# Mutating a minibinder against the copper chaperone CopZ

The target was the copper chaperone CopZ from Clostridia.

Target sequence: MEKKLLIEGMSCNHCVNHVRTALTEDIKGVEVREVSLDGKYAIVNMDDSVKEEELKALIEDLGFQLIAIQ

Starting binder sequence: SREEALRIAKEILEFLEKAYEFSKKNPGKYEVVAEGVAERIDVLREIARRYMDDAHLRHLERILSYEAETPEEKLVQLRRYIHAARFVIMVLD

None of these binders was made or assayed, so every structure and outcome below is a computed prediction.

## Candidate 1: H56Q and F87S

In the starting design, the first reference, binder His56 on helix 3 touched target Cys12 and hydrogen-bonded to His14. Binder Phe87 on helix 4 lay against target Cys12, His14 and His18. The double mutant was inferior by the score and had no reliable pose. Replacing a large ring with serine probably removed useful packing, but the two mutations could not be separated.

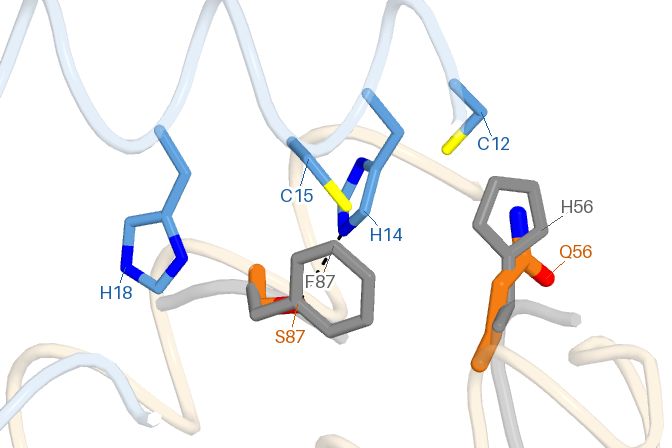
F87S and H56Q near target Cys12, His14, Cys15 and His18, with old side chains gray, new ones orange and target residues blue. Here and below, any dashes link polar atoms that lie close in one sampled model; the discussion ignores those that don't recur across predictions.

## Candidate 2: R86Y and F87N

On helix 4, binder Arg86 formed a salt bridge with target Asp26, while Phe87 covered the target's Cys12, His14 and His18. This pair scored as inferior to the reference, and its placement was uncertain. Tyrosine lacks arginine's charge and asparagine lacks phenylalanine's nonpolar face, so either could have been responsible.

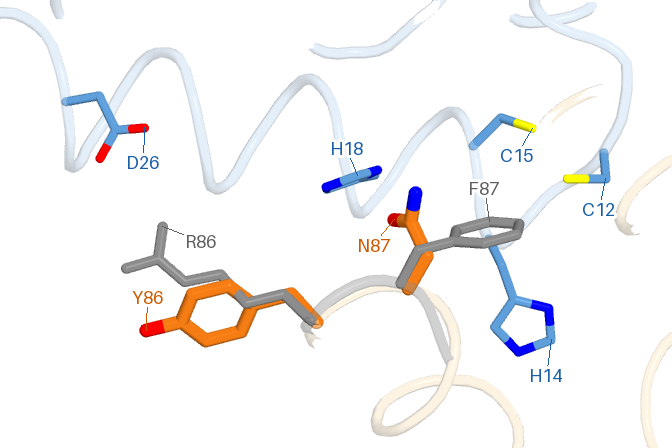
F87N and R86Y laid onto the earlier pose, with target Cys12, His14, Cys15, His18 and Asp26.

## Candidate 3: M90L and V91Q

Near the end of helix 4, binder Met90 rested on target His14, Asn17 and His18, and Val91 also met the target's His14. By the score, the candidate was far inferior. No dependable complex emerged. Leucine stays hydrophobic, making the longer, polar glutamine the likelier suspect, though neither mutation was tried alone.

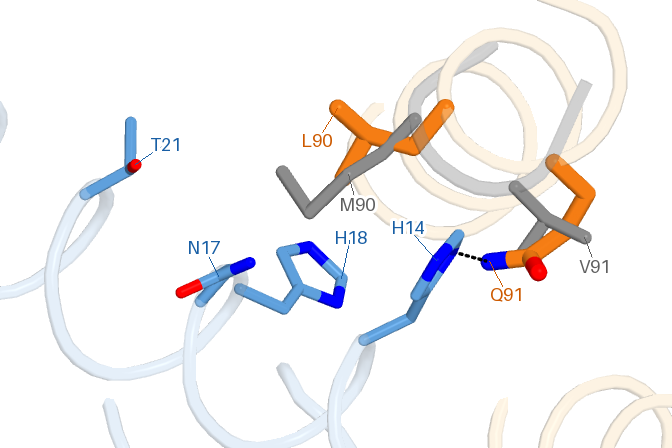
M90L and V91Q beside target His14, Asn17, His18 and Thr21.

## Candidate 4: H56D

Binder His56 had packed against target Cys12 and His14, hydrogen-bonding to the latter. Aspartate proved far superior by the score, and this candidate became the reference.

Asp56 kept both the hydrogen bond and the packing with target His14, while binder Ala55 and His59 picked up contact with target Cys12. His59 also gained a hydrogen bond to target His18, giving up one to the Leu62 backbone and its contact with Gly63. A short carboxylate is a good acceptor for a histidine NH, and it may have let helix 3 settle more favorably.

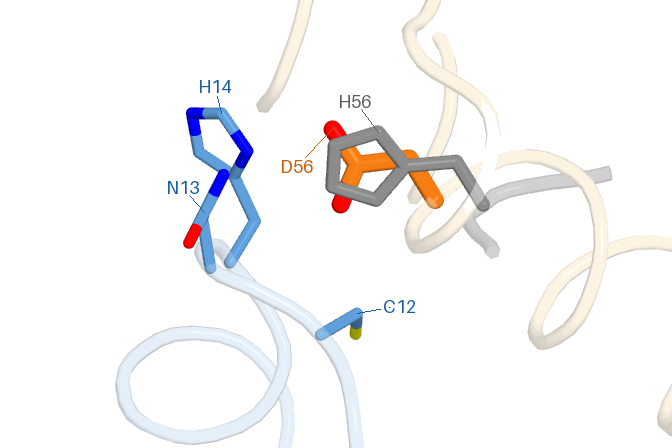
H56D with target Cys12, Asn13 and His14.

## Candidate 5: R79Y

Binder Arg79, on helix 4, made a salt bridge with target Asp61. The score rated tyrosine inferior to the new reference. Tyr79 hydrogen-bonded to target Asp26 and leaned on Leu58 and Asp61, while binder His83 traded its contact with target Asp61 for a hydrogen bond to Asp26. These additions apparently did not make up for the lost charge pair on an acidic surface.

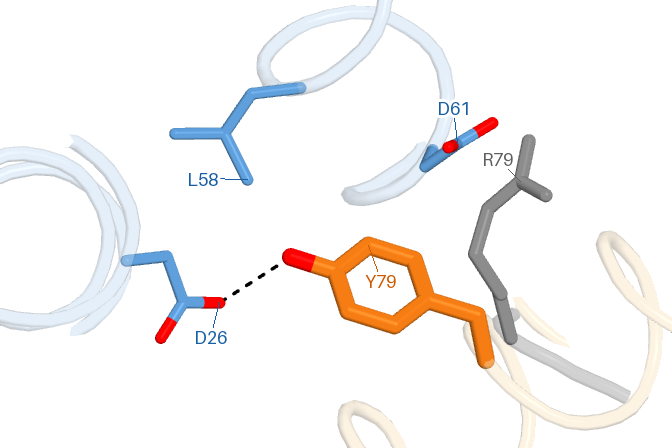
R79Y among target Asp26, Leu58 and Asp61.

## Candidate 6: R80L

Binder Arg80 hydrogen-bonded to the backbone of target Glu60 and lay along Asp61. With leucine there, the design was far inferior by the score. Leu80 still touched target Asp61, but its side chain could not donate a hydrogen bond, and binder His83 again shifted from target Asp61 to Asp26. Arginine's reach to the backbone, and perhaps its charge, seemed to matter more than packing alone.

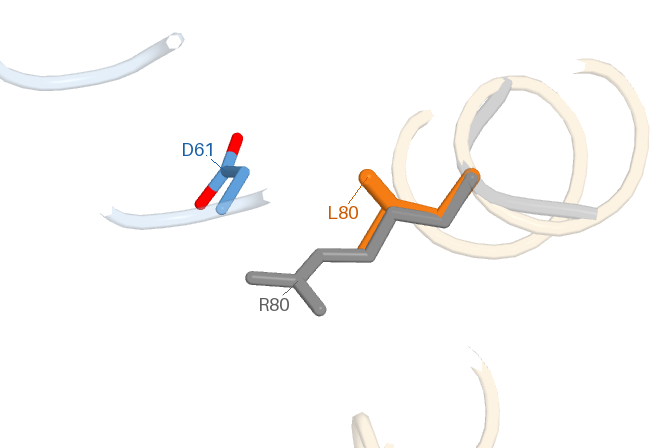
R80L near target Asp61, with the old binder laid onto the new pose.

## Candidate 7: I63S and F87T

Binder Ile63 on helix 3 made a hydrophobic contact with target Leu62, and Phe87 sat against the target's Cys12, His14 and His18. The result was far inferior by the score, with no trustworthy pose. Both replacements were smaller and more polar, which plausibly weakened packing from two helices at once.

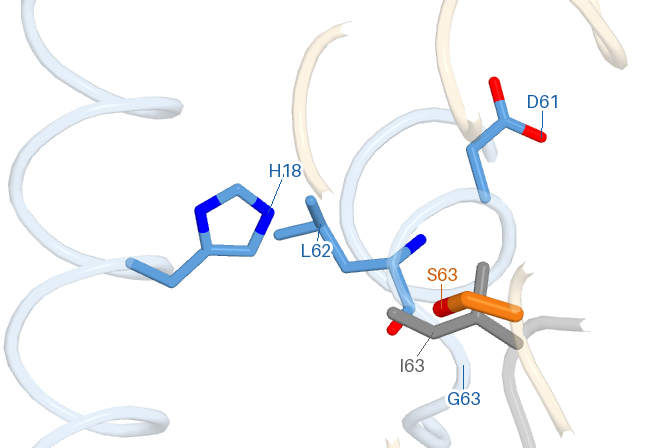
I63S near target His18, Asp61, Leu62 and Gly63.

## Candidate 8: A55G

In the reference, binder Ala55 on helix 3 touched target Cys12. Glycine scored about level with it and was not kept. Gly55 only grazed target Cys12, but binder Asp56 gained hydrogen bonds to the backbone of target Asn13 and His14. Either these offset the loss or the methyl group had contributed little.

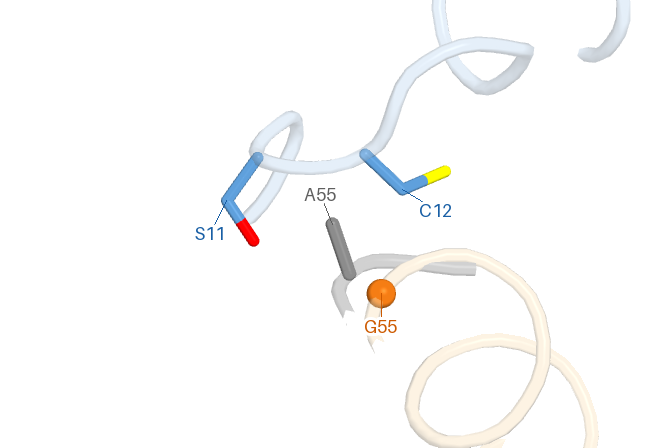
A55G next to target Ser11 and Cys12.

## Candidate 9: I63Q and R79Y

These mutations replaced binder Ile63, which contacted target Leu62, and binder Arg79, which paired with target Asp61. Together they were far inferior by the score, and the binder could not be placed with confidence. R79Y alone had cost less and retained a pose, suggesting that a polar glutamine opposite the target's leucine added to the damage.

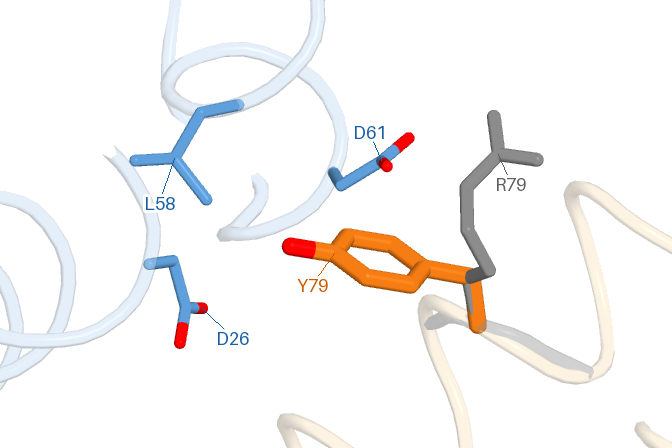
R79Y laid onto the earlier pose, with target Asp26, Leu58 and Asp61.

## Candidate 10: A55M

Binder Ala55, whose one contact was target Cys12, was lengthened to methionine. The score was essentially unchanged, and the reference stayed. Met55 reached both Ser11 and Cys12 on the target, and binder His59 regained its hydrogen bond to the target's Leu62 backbone. With glycine and methionine both neutral in effect, size seemed unimportant here.

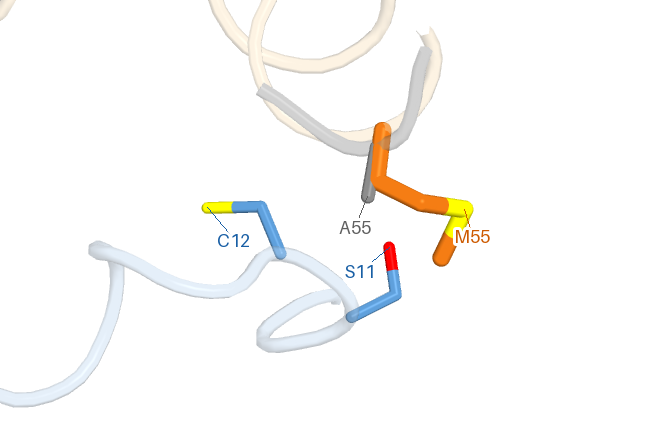
A55M next to target Ser11 and Cys12.

## Candidate 11: D56N

Binder Asp56 hydrogen-bonded to target His14 and packed against it. Its amide counterpart came out inferior by the score. Asn56 preserved both interactions, although binder Ala55 and His59 lost touch with target Cys12. Since the two side chains are nearly the same shape, the comparison pointed to the negative charge, which may strengthen the interaction with the histidine.

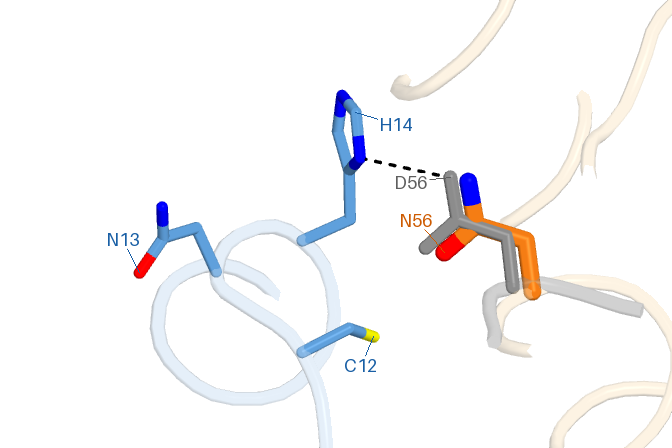
D56N with target Cys12, Asn13 and His14.

## Candidate 12: F87A

This time binder Phe87, the ring against target Cys12, His14 and His18, was mutated alone. Alanine was far inferior by the score. Ala87 merely brushed target His18, and binder His59 switched its hydrogen bond from that residue to the target's Leu62 backbone. The ring evidently filled space that a methyl group could not, consistent with the earlier serine, asparagine and threonine candidates.

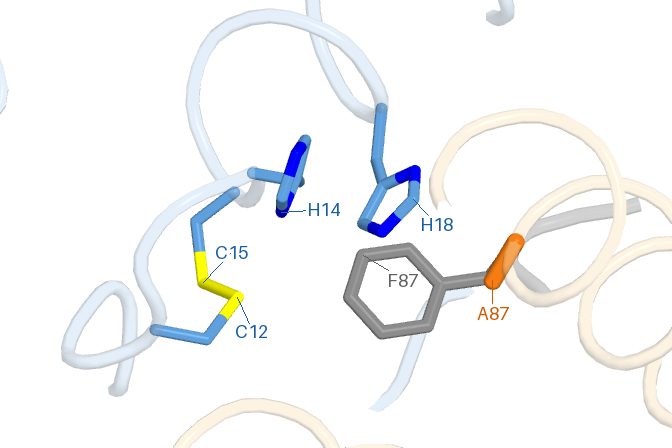
F87A facing target Cys12, His14, Cys15 and His18.

## Candidate 13: A55E and M90F

Binder Ala55 had touched target Cys12, and binder Met90 had spanned target His14, Asn17 and His18. The score placed this combination as inferior to the reference. Glu55 made only glancing contact with target Ser11 and Cys12, while Phe90 kept target His14 and Asn17 but missed His18. A rigid ring may have fitted less well than a flexible chain, though the added charge could also have hurt.

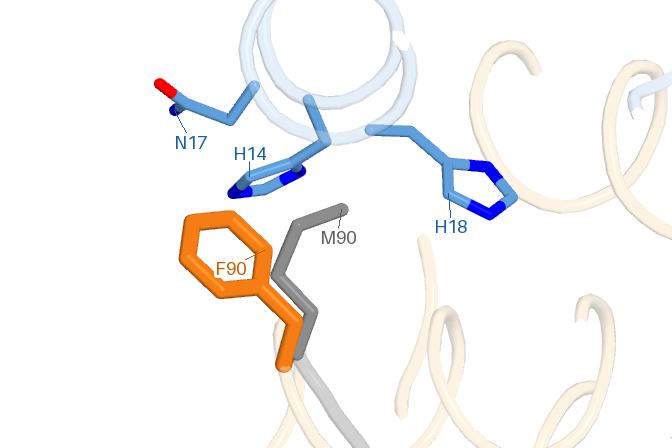
M90F beside target His14, Asn17 and His18.

## Candidate 14: A85P and M90L

On helix 4, binder Ala85 had no steady contact with the target, whereas Met90 lay on the target's His14, Asn17 and His18. This candidate was superior by the score and became the reference, carrying both mutations forward with H56D.

Leu90 held all three contacts, Pro85 still had no lasting partner on the target, and binder His59 lost contact with target Cys12. The contacts did not explain the gain. Leucine may cover the same patch with less flexibility, and proline, which usually strains a helix, may have altered its shape, but neither could be credited alone.

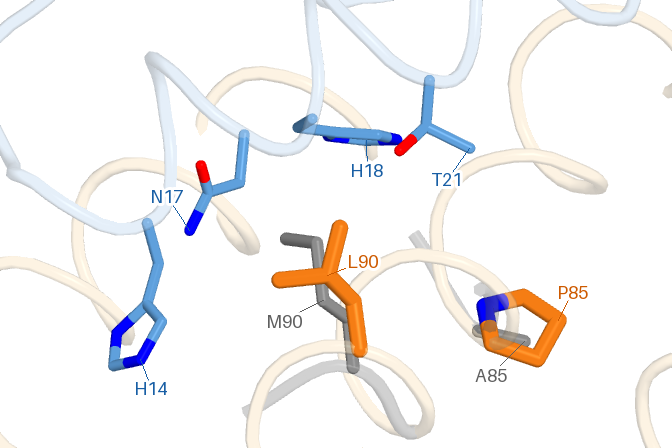
M90L and A85P, with target His14, Asn17, His18 and Thr21.

## Candidate 15: I63T and F87W

In the updated reference, binder Ile63 met target Leu62, and Phe87 packed against target His14 and His18. The mutant was far inferior by the score and yielded no convincing pose. Tryptophan may have been too bulky, or threonine too small and polar, so a larger ring was not ruled out on its own.

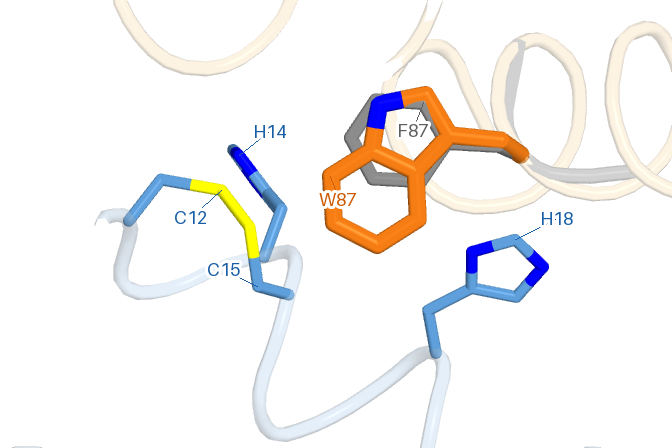
F87W laid onto the earlier pose, with target Cys12, His14, Cys15 and His18.

## Candidate 16: R80T and H83F

Binder Arg80 bonded to the target's Glu60 backbone and touched Asp61, while His83, a turn further along helix 4, contacted target Asp61 and Leu62. Scoring found the pair far inferior. Thr80 hydrogen-bonded to target Asp61 and Phe83 spread across target His18, Leu58, Asp61 and Leu62, but binder Ile63 lost target Leu62. The missing Glu60 bond echoed R80L, and the phenyl ring may also have displaced the isoleucine.

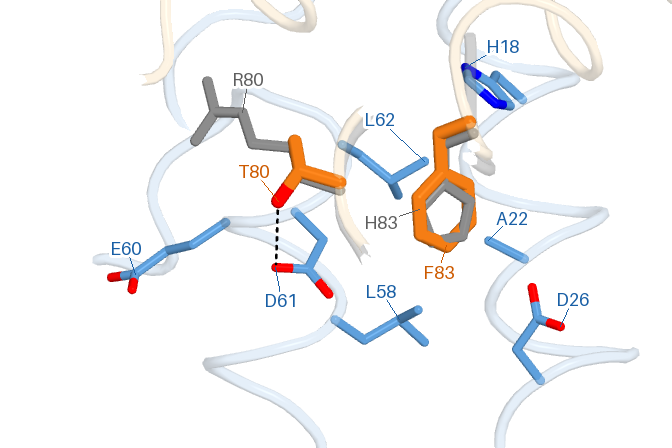
H83F and R80T with target His18, Ala22, Asp26, Leu58, Glu60, Asp61 and Leu62.

## Candidate 17: I63Q and V91L

Binder Ile63 packed on target Leu62, and binder Val91 on target His14. Changing both gave a design far inferior by the score. Gln63 only skimmed target His18 and Leu62. Leu91 still touched target His14, but binder Leu90 no longer did. Binder His59 and Arg62 gained contacts with target Cys12 and Gly63, respectively. Poorer hydrophobic packing at either mutated site could have outweighed those additions.

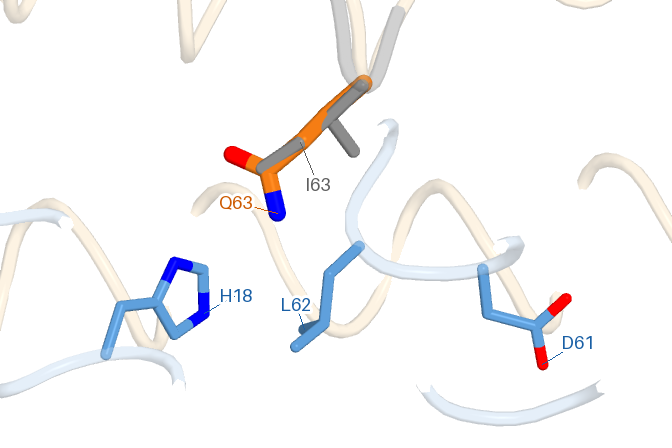
I63Q near target His18, Asp61 and Leu62.

## Candidate 18: D56Y and R80M

Binder Asp56 hydrogen-bonded to target His14, and binder Arg80 to the target's Glu60 backbone. By the score, this candidate was far inferior, and its pose was unresolved. Each mutation removed a charge that single substitutions had suggested was useful, so both may have contributed.

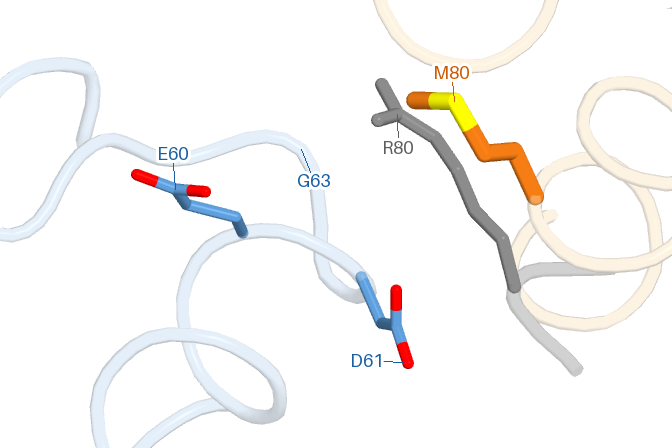
R80M near target Glu60, Asp61 and Gly63.

## The resulting design and what CopZ favored

The best design was candidate 14, carrying H56D, A85P and M90L. It was far superior to the start by the score, with a confidently predicted interface.

Final binder sequence: SREEALRIAKEILEFLEKAYEFSKKNPGKYEVVAEGVAERIDVLREIARRYMDDADLRHLERILSYEAETPEEKLVQLRRYIHAPRFVILVLD

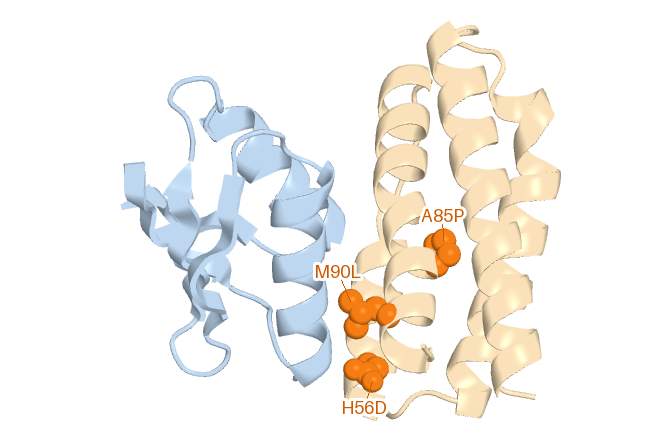
The final complex, with the target pale blue, the binder pale orange and side chains that differ from the start as orange spheres.

Around target His14 and His18, the predictions favored a short acidic side chain at binder position 56, phenylalanine at 87 and aliphatic residues at 90 and 91. Asp56 and Phe87 were supported by single mutations, while Leu90 improved the design only in company with Pro85, and Val91 was never changed alone. Binder His59, never mutated, hydrogen-bonded to target His18 and packed against Cys15 and Phe64. Position 55 tolerated glycine, alanine or methionine.

On the target's acidic side, the predictions favored binder arginines: Arg79 for target Asp61, Arg80 for the Glu60 backbone and, on weaker evidence, Arg86 for Asp26. Binder Ile63 and His83 covered target Leu62, and binder Arg62 bonded to the target's Gly63 backbone. Every candidate with a polar replacement for Ile63 was far inferior, although each carried a second mutation.

The predictions argued against shrinking binder Phe87, neutralizing Asp56, or trading Arg79 or Arg80 for uncharged packing, even when the replacement touched more of the target.